# Tuning a minibinder against the FAD assembly factor SdhE

A cysteine at the end of a helix, next to a tyrosine and a phenylalanine, marks this site on SdhE from Hyphomicrobiales. The binder is a helical protein of 89 residues.

Target (possibly one domain of the protein): MDMESDAHTVRLRRLKFRAWHRGIREMDLIFGRFADARLAELDEADLAAFEVLLDEQDKDVFSWYCGEVPLPPEHDTPFFAKLRAFPVHQM

Starting binder: SLERMIKLFYLLYERAKDVYEKGLNAKEIDENLGRIARLYGIRTVEKADKEGDLMVNYLLKNAPGNFDEKEKEILKMLKKRFLEVVRSR

In silico complex, binder last:
Amino acid sequence: MDMESDAHTVRLRRLKFRAWHRGIREMDLIFGRFADARLAELDEADLAAFEVLLDEQDKDVFSWYCGEVPLPPEHDTPFFAKLRAFPVHQM
Amino acid sequence: SLERMIKLFYLLYERAKDVYEKGLNAKEIDENLGRIARLYGIRTVEKADKEGDLMVNYLLKNAPGNFDEKEKEILKMLKKRFLEVVRSR
Repeated sequence: MDMESDAHTVRLRRLKFRAWHRGIREMDLIFGRFADARLAELDEADLAAFEVLLDEQDKDVFSWYCGEVPLPPEHDTPFFAKLRAFPVHQM
Repeated sequence: SLERMIKLFYLLYERAKDVYEKGLNAKEIDENLGRIARLYGIRTVEKADKEGDLMVNYLLKNAPGNFDEKEKEILKMLKKRFLEVVRSR
């Protein structure tokens, strides 16, 4: 196992863990189901955006997700668009 | 859009299952139903009834997993609460 592949694998495992271990059920489903389905196909820009978003409080992310509060510029990314479009209710 | 509204309703259903299983107060559920009504302009009981039926029927047909009898009851209860929240506004 080469070291680059190993580091990438560790990064993805940590990301999936963080995605599923939120403070509210809705965010577990939004992040976790997305990660289960899409994580392996995300490019570096998407992975970085995901990691940055996971640092935010669940209340804030959910308010942006549902459109109650405008999305901050730093999270207005192709990644967020993919997250919001993911059919969490159809998996 | 309708898809986004259904998605939020589904997420609330998953919350309702958790609240029901833990015996917690359903007030948070009603507050979130009000949020959906506000975000999507659901202002009349007639519209809440129509849109509520659309959301419930869509989820019964398309959502992940099979709905057992208890889960169907929770989904129907959420639709009834949606009507009441809109009616009380």

Nothing here is measured in a lab: the structures are computed, and every effect is a prediction made from them. All mutations are in the binder, and each mutant is built on and compared with the working design, the best so far.

## 1. P64K

Loop residue P64 rests against Q90 and M91 at the target's C-terminus. The lysine mutant is predicted to outperform the starting binder and becomes the working design. K64 only grazes Q90, so its own contacts don't explain the gain, though elsewhere binder I6 now meets target H89.

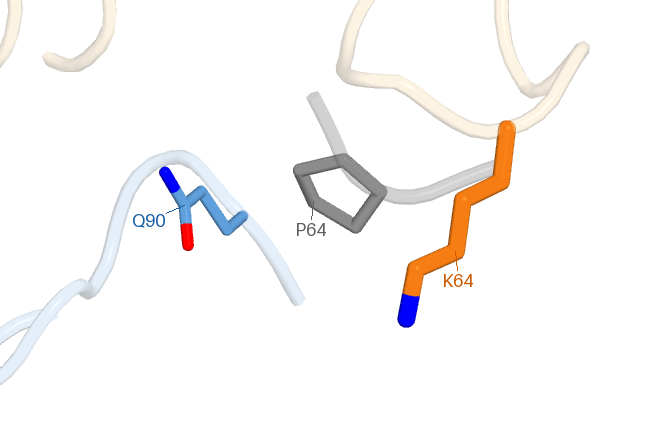
P64K near target Q90, with the old side chain gray, the new one orange and target residues blue. Each close-up shows one of several predicted models, with close polar atoms joined by dashes; the description keeps to bonds found in a majority of the models.

## 2. R15I/L39M

R15 in helix 1 forms a salt bridge with target E26, while L39 in helix 2 lies against target C66 and E68. This variant is predicted to bind far worse. I15 touches R25 and E26 but cannot pair charges, and M39 keeps only C66. Either loss could be responsible.

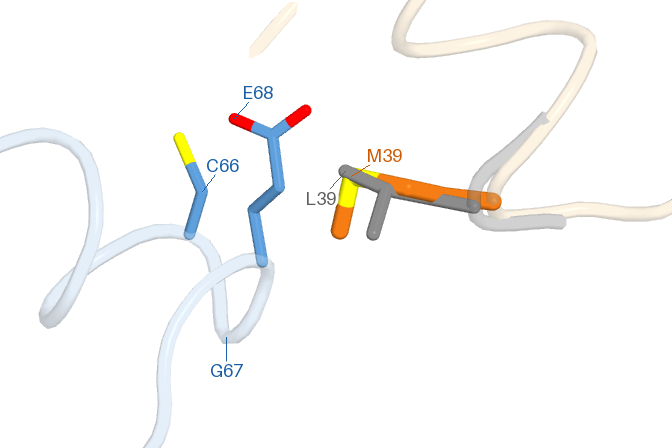
L39M beside target C66, G67 and E68.

## 3. R35H

R35 in helix 2 makes a salt bridge with target E68. With histidine modeled here, the complex is strongly destabilized. H35 still touches E68, but it is shorter and mostly neutral, and the missing salt bridge is the likely cost.

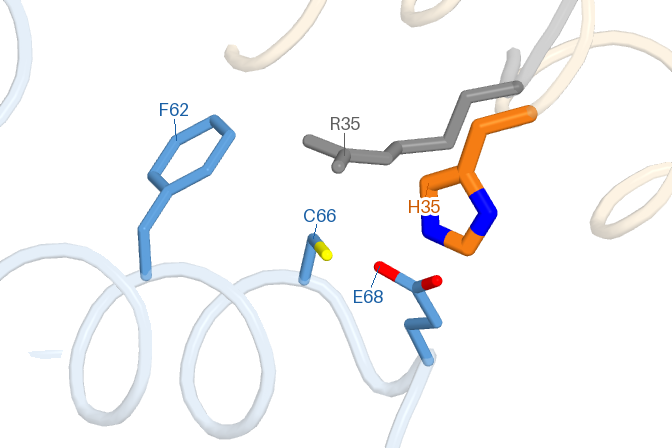
R35H with target F62, C66 and E68.

## 4. L39I

This mutation swaps the leucine covering target C66 and E68 for its isomer. The mutant roughly matches the working design in predicted binding, and leucine stays. I39 keeps both contacts, suggesting that the spot tolerates different branching at the same size.

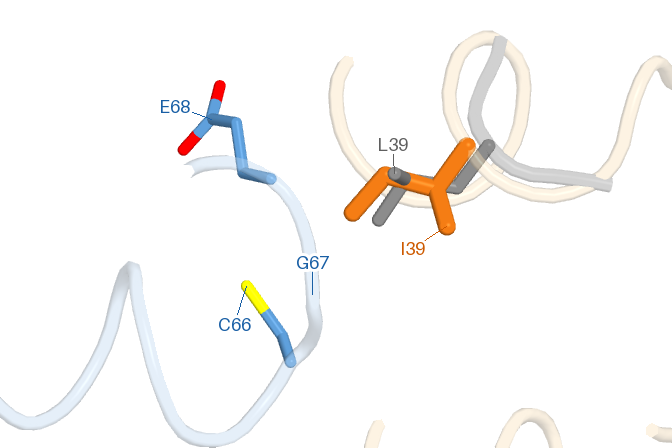
L39I against target C66, G67 and E68.

## 5. L11I

L11 in helix 1 nestles among target E26, L29, I30 and V88. The isoleucine variant is expected to bind worse. I11 keeps E26 and I30 but loses L29 and V88, so branching nearer the backbone seems to fill this hydrophobic patch less well.

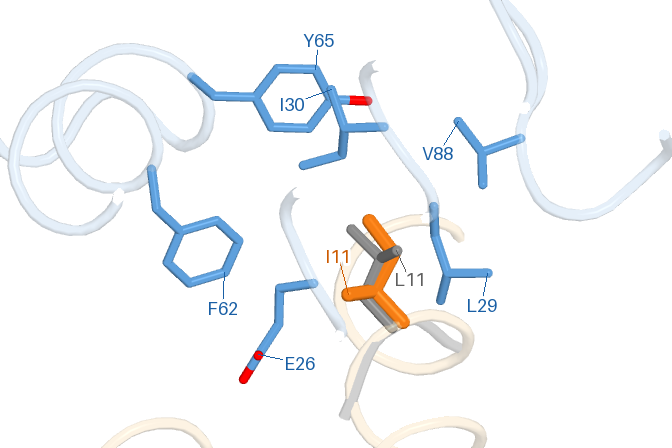
L11I among target E26, L29, I30, F62, Y65 and V88.

## 6. L39S

Serine replaces the leucine that contacts target C66 and E68. The modeled complex is destabilized. S39 leaves C66 and hardly reaches E68, presumably being too small and polar to cover this surface.

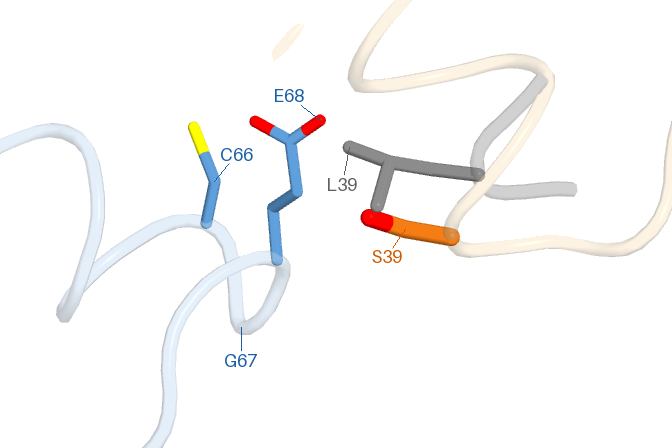
L39S near target C66, G67 and E68.

## 7. L39F

Here an aromatic ring takes the leucine's place over target C66 and E68. The mutant falls far short of the working design in predicted binding. F39 trades both contacts for target G67, which suggests that the bulky ring cannot sit where leucine does.

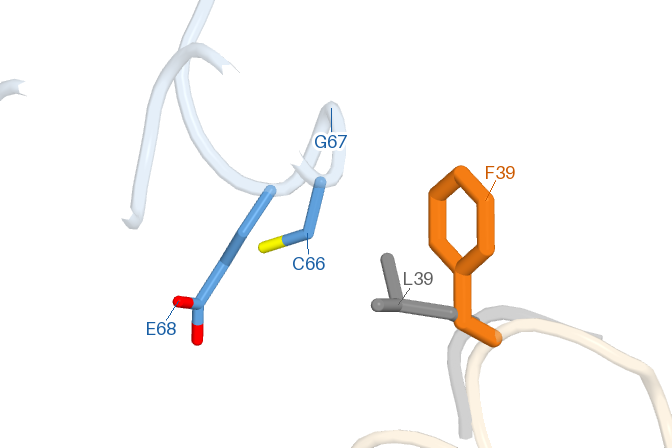
L39F alongside target C66, G67 and E68.

## 8. L39R

Arginine puts a positive charge where leucine meets target C66 and the acidic E68. This variant is predicted to bind worse. R39 hydrogen-bonds to the C66 backbone and touches E68 without forming a salt bridge, apparently a poor trade for nonpolar packing on C66.

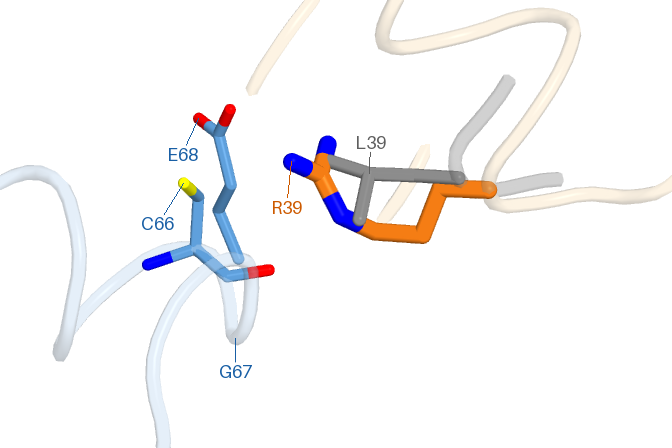
L39R facing target C66, G67 and E68.

## 9. E14K

E14 in helix 1 forms salt bridges with target R25 and R33 and leans on L29. Modeling lysine here destabilizes the complex severely, and no reliable binding mode emerges. The likely reason is that a positive charge between these arginines turns attraction into repulsion.

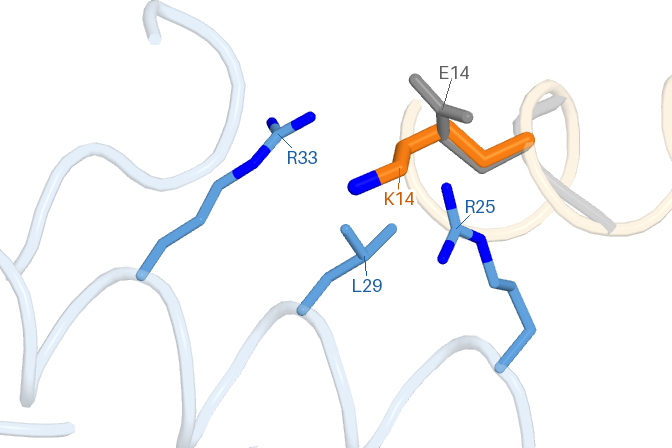
E14K overlaid on the earlier design's pose, with target R25, L29 and R33.

## 10. R4M

R4 in helix 1 sits close to another positive charge, target R84. The methionine mutant beats the working design in predicted binding and takes its place. M4 packs against target Y65 and R84, so it plausibly both relieves repulsion and adds nonpolar contact.

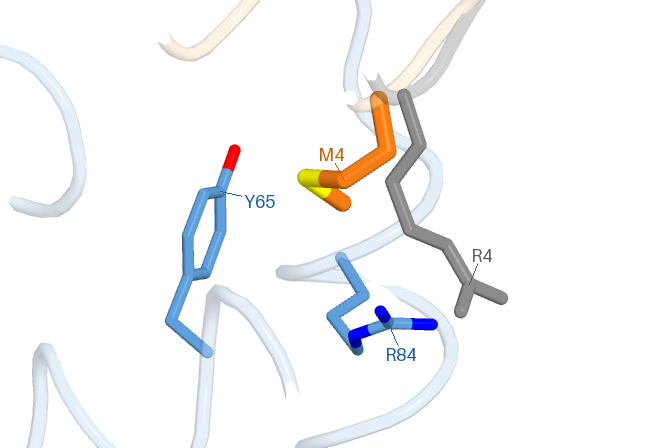
R4M next to target Y65 and R84.

## 11. E73K

E73 in helix 4 has no lasting contact with the target. The variant is predicted to bind about equally and is not kept. K73 is also off the interface, which probably explains why the charge reversal matters so little.

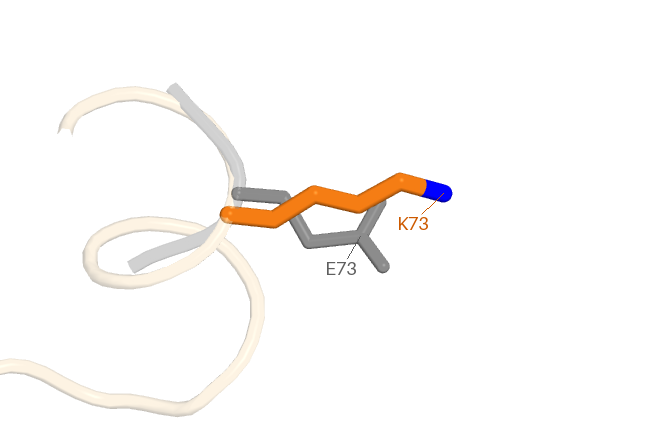
E73K, with no target residue close enough to draw.

## 12. Y10Q/L11Y

Y10 in helix 1 hydrogen-bonds to target R33 and packs against R33, V88 and H89, while L11 fills the neighboring hydrophobic patch. The modeled complex is strongly destabilized, with no dependable placement of the binder. Losing the ring at 10, crowding the patch at 11, or both could explain it.

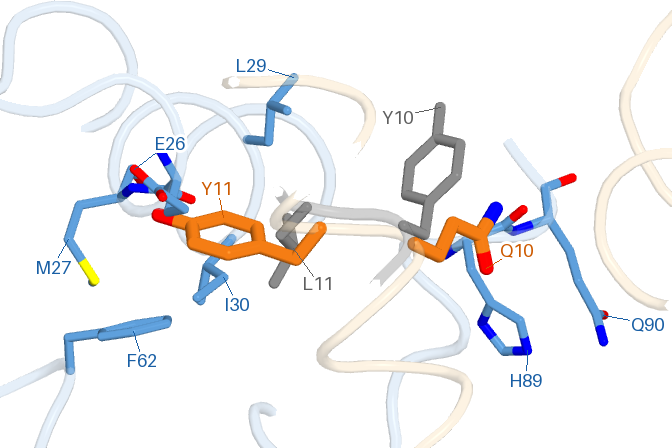
Y10Q/L11Y overlaid on the earlier design's pose, with target E26, M27, L29, I30, F62, H89 and Q90.

## 13. L11Y/R35M

L11 contacts target E26, L29, I30 and V88, and R35 lies on target F62 while pairing with E68. This mutant is predicted to underperform the working design badly, and its position on the target is uncertain. Tyrosine may be too large, but methionine also cannot form the salt bridge, so the blame can't be assigned.

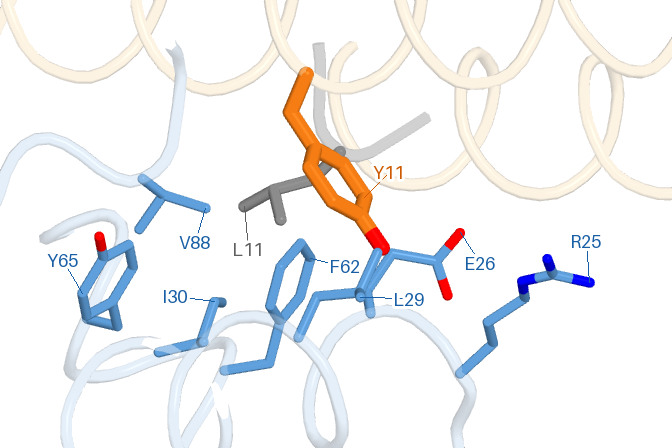
L11Y amid target R25, E26, L29, I30, F62, Y65 and V88.

## 14. L39P

Proline replaces the helix 2 leucine that packs against target C66 and E68. The variant is expected to bind far worse. P39 makes no steady target contact, and binder R35 comes off target F62. Proline lacks a backbone NH and may also distort the helix.

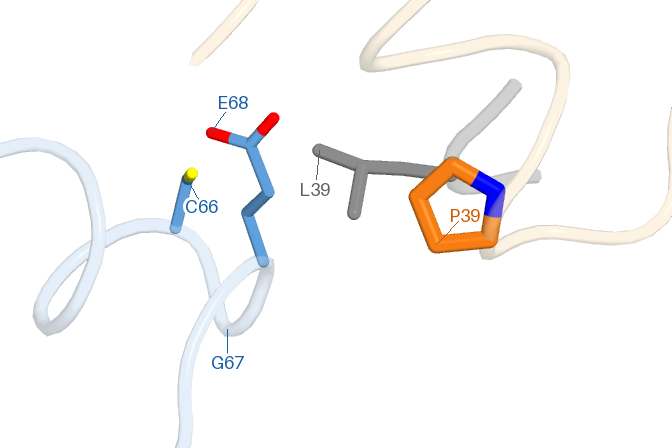
L39P near target C66, G67 and E68.

## 15. L2R/D18E

Neither L2 nor D18, both in helix 1, touches the target consistently. With both mutations modeled, the complex is stabilized, and this becomes the working design.

R2 makes no steady contact, and the longer E18 just brushes target R25. Elsewhere, binder K64 gains packing on target Q90 and hydrogen bonds to the backbone of H89 and M91. That may help, but neither mutation can be credited alone.

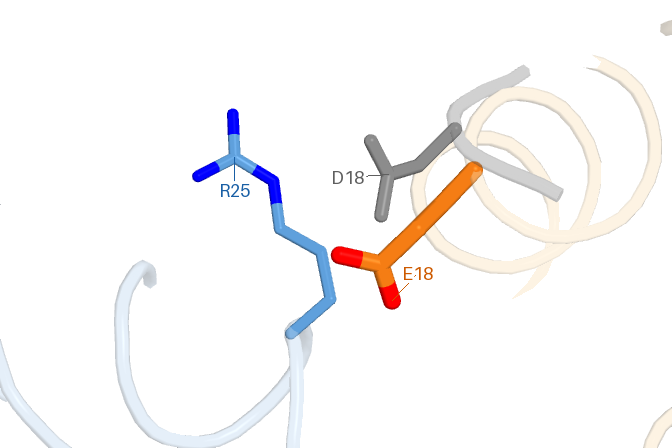
D18E near target R25.

## 16. K7N/L12M

In helix 1, K7 hydrogen-bonds to the backbone of target R84 and F86 and lies along V88 and H89, while L12 grazes target E26. This mutant trails the working design in predicted binding.

N7 hydrogen-bonds to F86, V88 and H89 but no longer to R84, and M12 packs against E26. Meanwhile, binder L11 loses target V88 and binder R15 loses its packing on E26. The new contacts apparently don't compensate, though either mutation could be the cause.

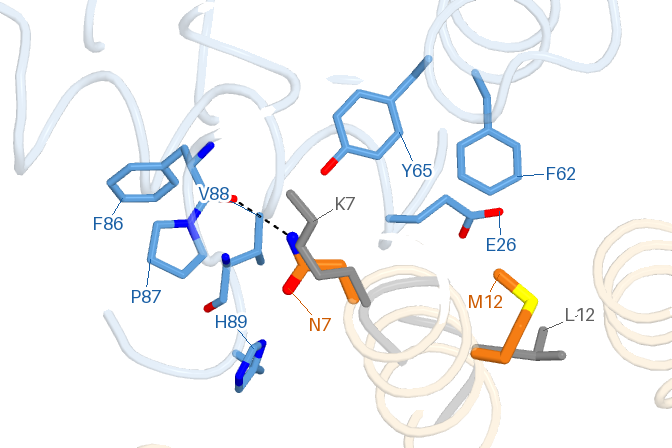
K7N/L12M with target E26, F62, Y65, F86, P87, V88 and H89.

## 17. Y10I

Y10 spans target R33 and H89, hydrogen-bonding to the arginine. The isoleucine variant is predicted to bind worse. I10 keeps only H89, and binder E14 also loses its salt bridge to R33. Tyrosine's reach and hydroxyl may help hold that arginine in place.

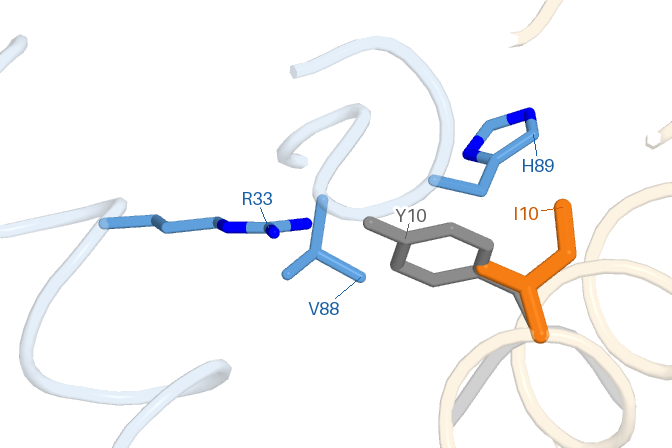
Y10I with target R33, V88 and H89.

## 18. Y10N/N32V

Y10 contacts target R33 and H89, whereas N32 in helix 2 only skims target F62. The modeled complex is greatly destabilized. V32 likewise skims F62, and N10 keeps H89 but loses R33. That loss echoes Y10I, although N32V may contribute to the larger drop.

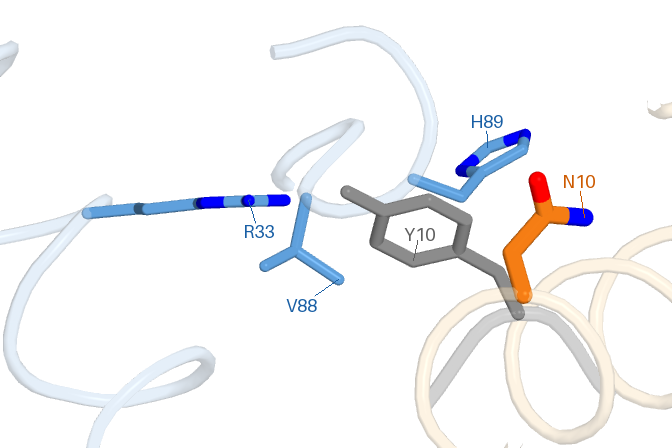
Y10N with target R33, V88 and H89.

## What this target wants

The best design overall is mutant 15, carrying L2R/R4M/D18E/P64K. It is predicted to bind far better than the start, with a confidently modeled interface.

Final binder: SREMMIKLFYLLYERAKEVYEKGLNAKEIDENLGRIARLYGIRTVEKADKEGDLMVNYLLKNAKGNFDEKEKEILKMLKKRFLEVVRSR

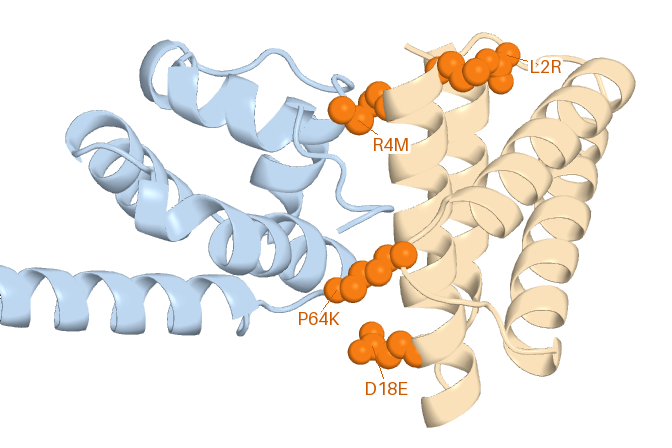
The final complex, with the target pale blue, the binder pale orange and side chains that differ from the start as orange spheres.

The predictions favor nonpolar side chains that fit closely: leucine at binder position 11 against target L29, I30 and V88, leucine or isoleucine at 39 over C66, and methionine at 4 against Y65 and R84. Binder L8 also covers target F62, Y65 and C66, though it is untested.

Around these, they favor complementary polar groups: binder E14 between target R25 and R33, Y10 hydrogen-bonding to R33, and R35 paired with E68. Binder R15 at target E26 and K7 at the R84 and F86 backbone look worth keeping, but are only changed in double mutants. Near the target's C-terminus, lysine is preferred to proline at binder position 64.

The predictions argue against positive charge at binder positions 4 and 14, giving up the salt bridge at 35, isoleucine at 10 or 11, and small polar, charged, aromatic or helix-breaking residues at 39.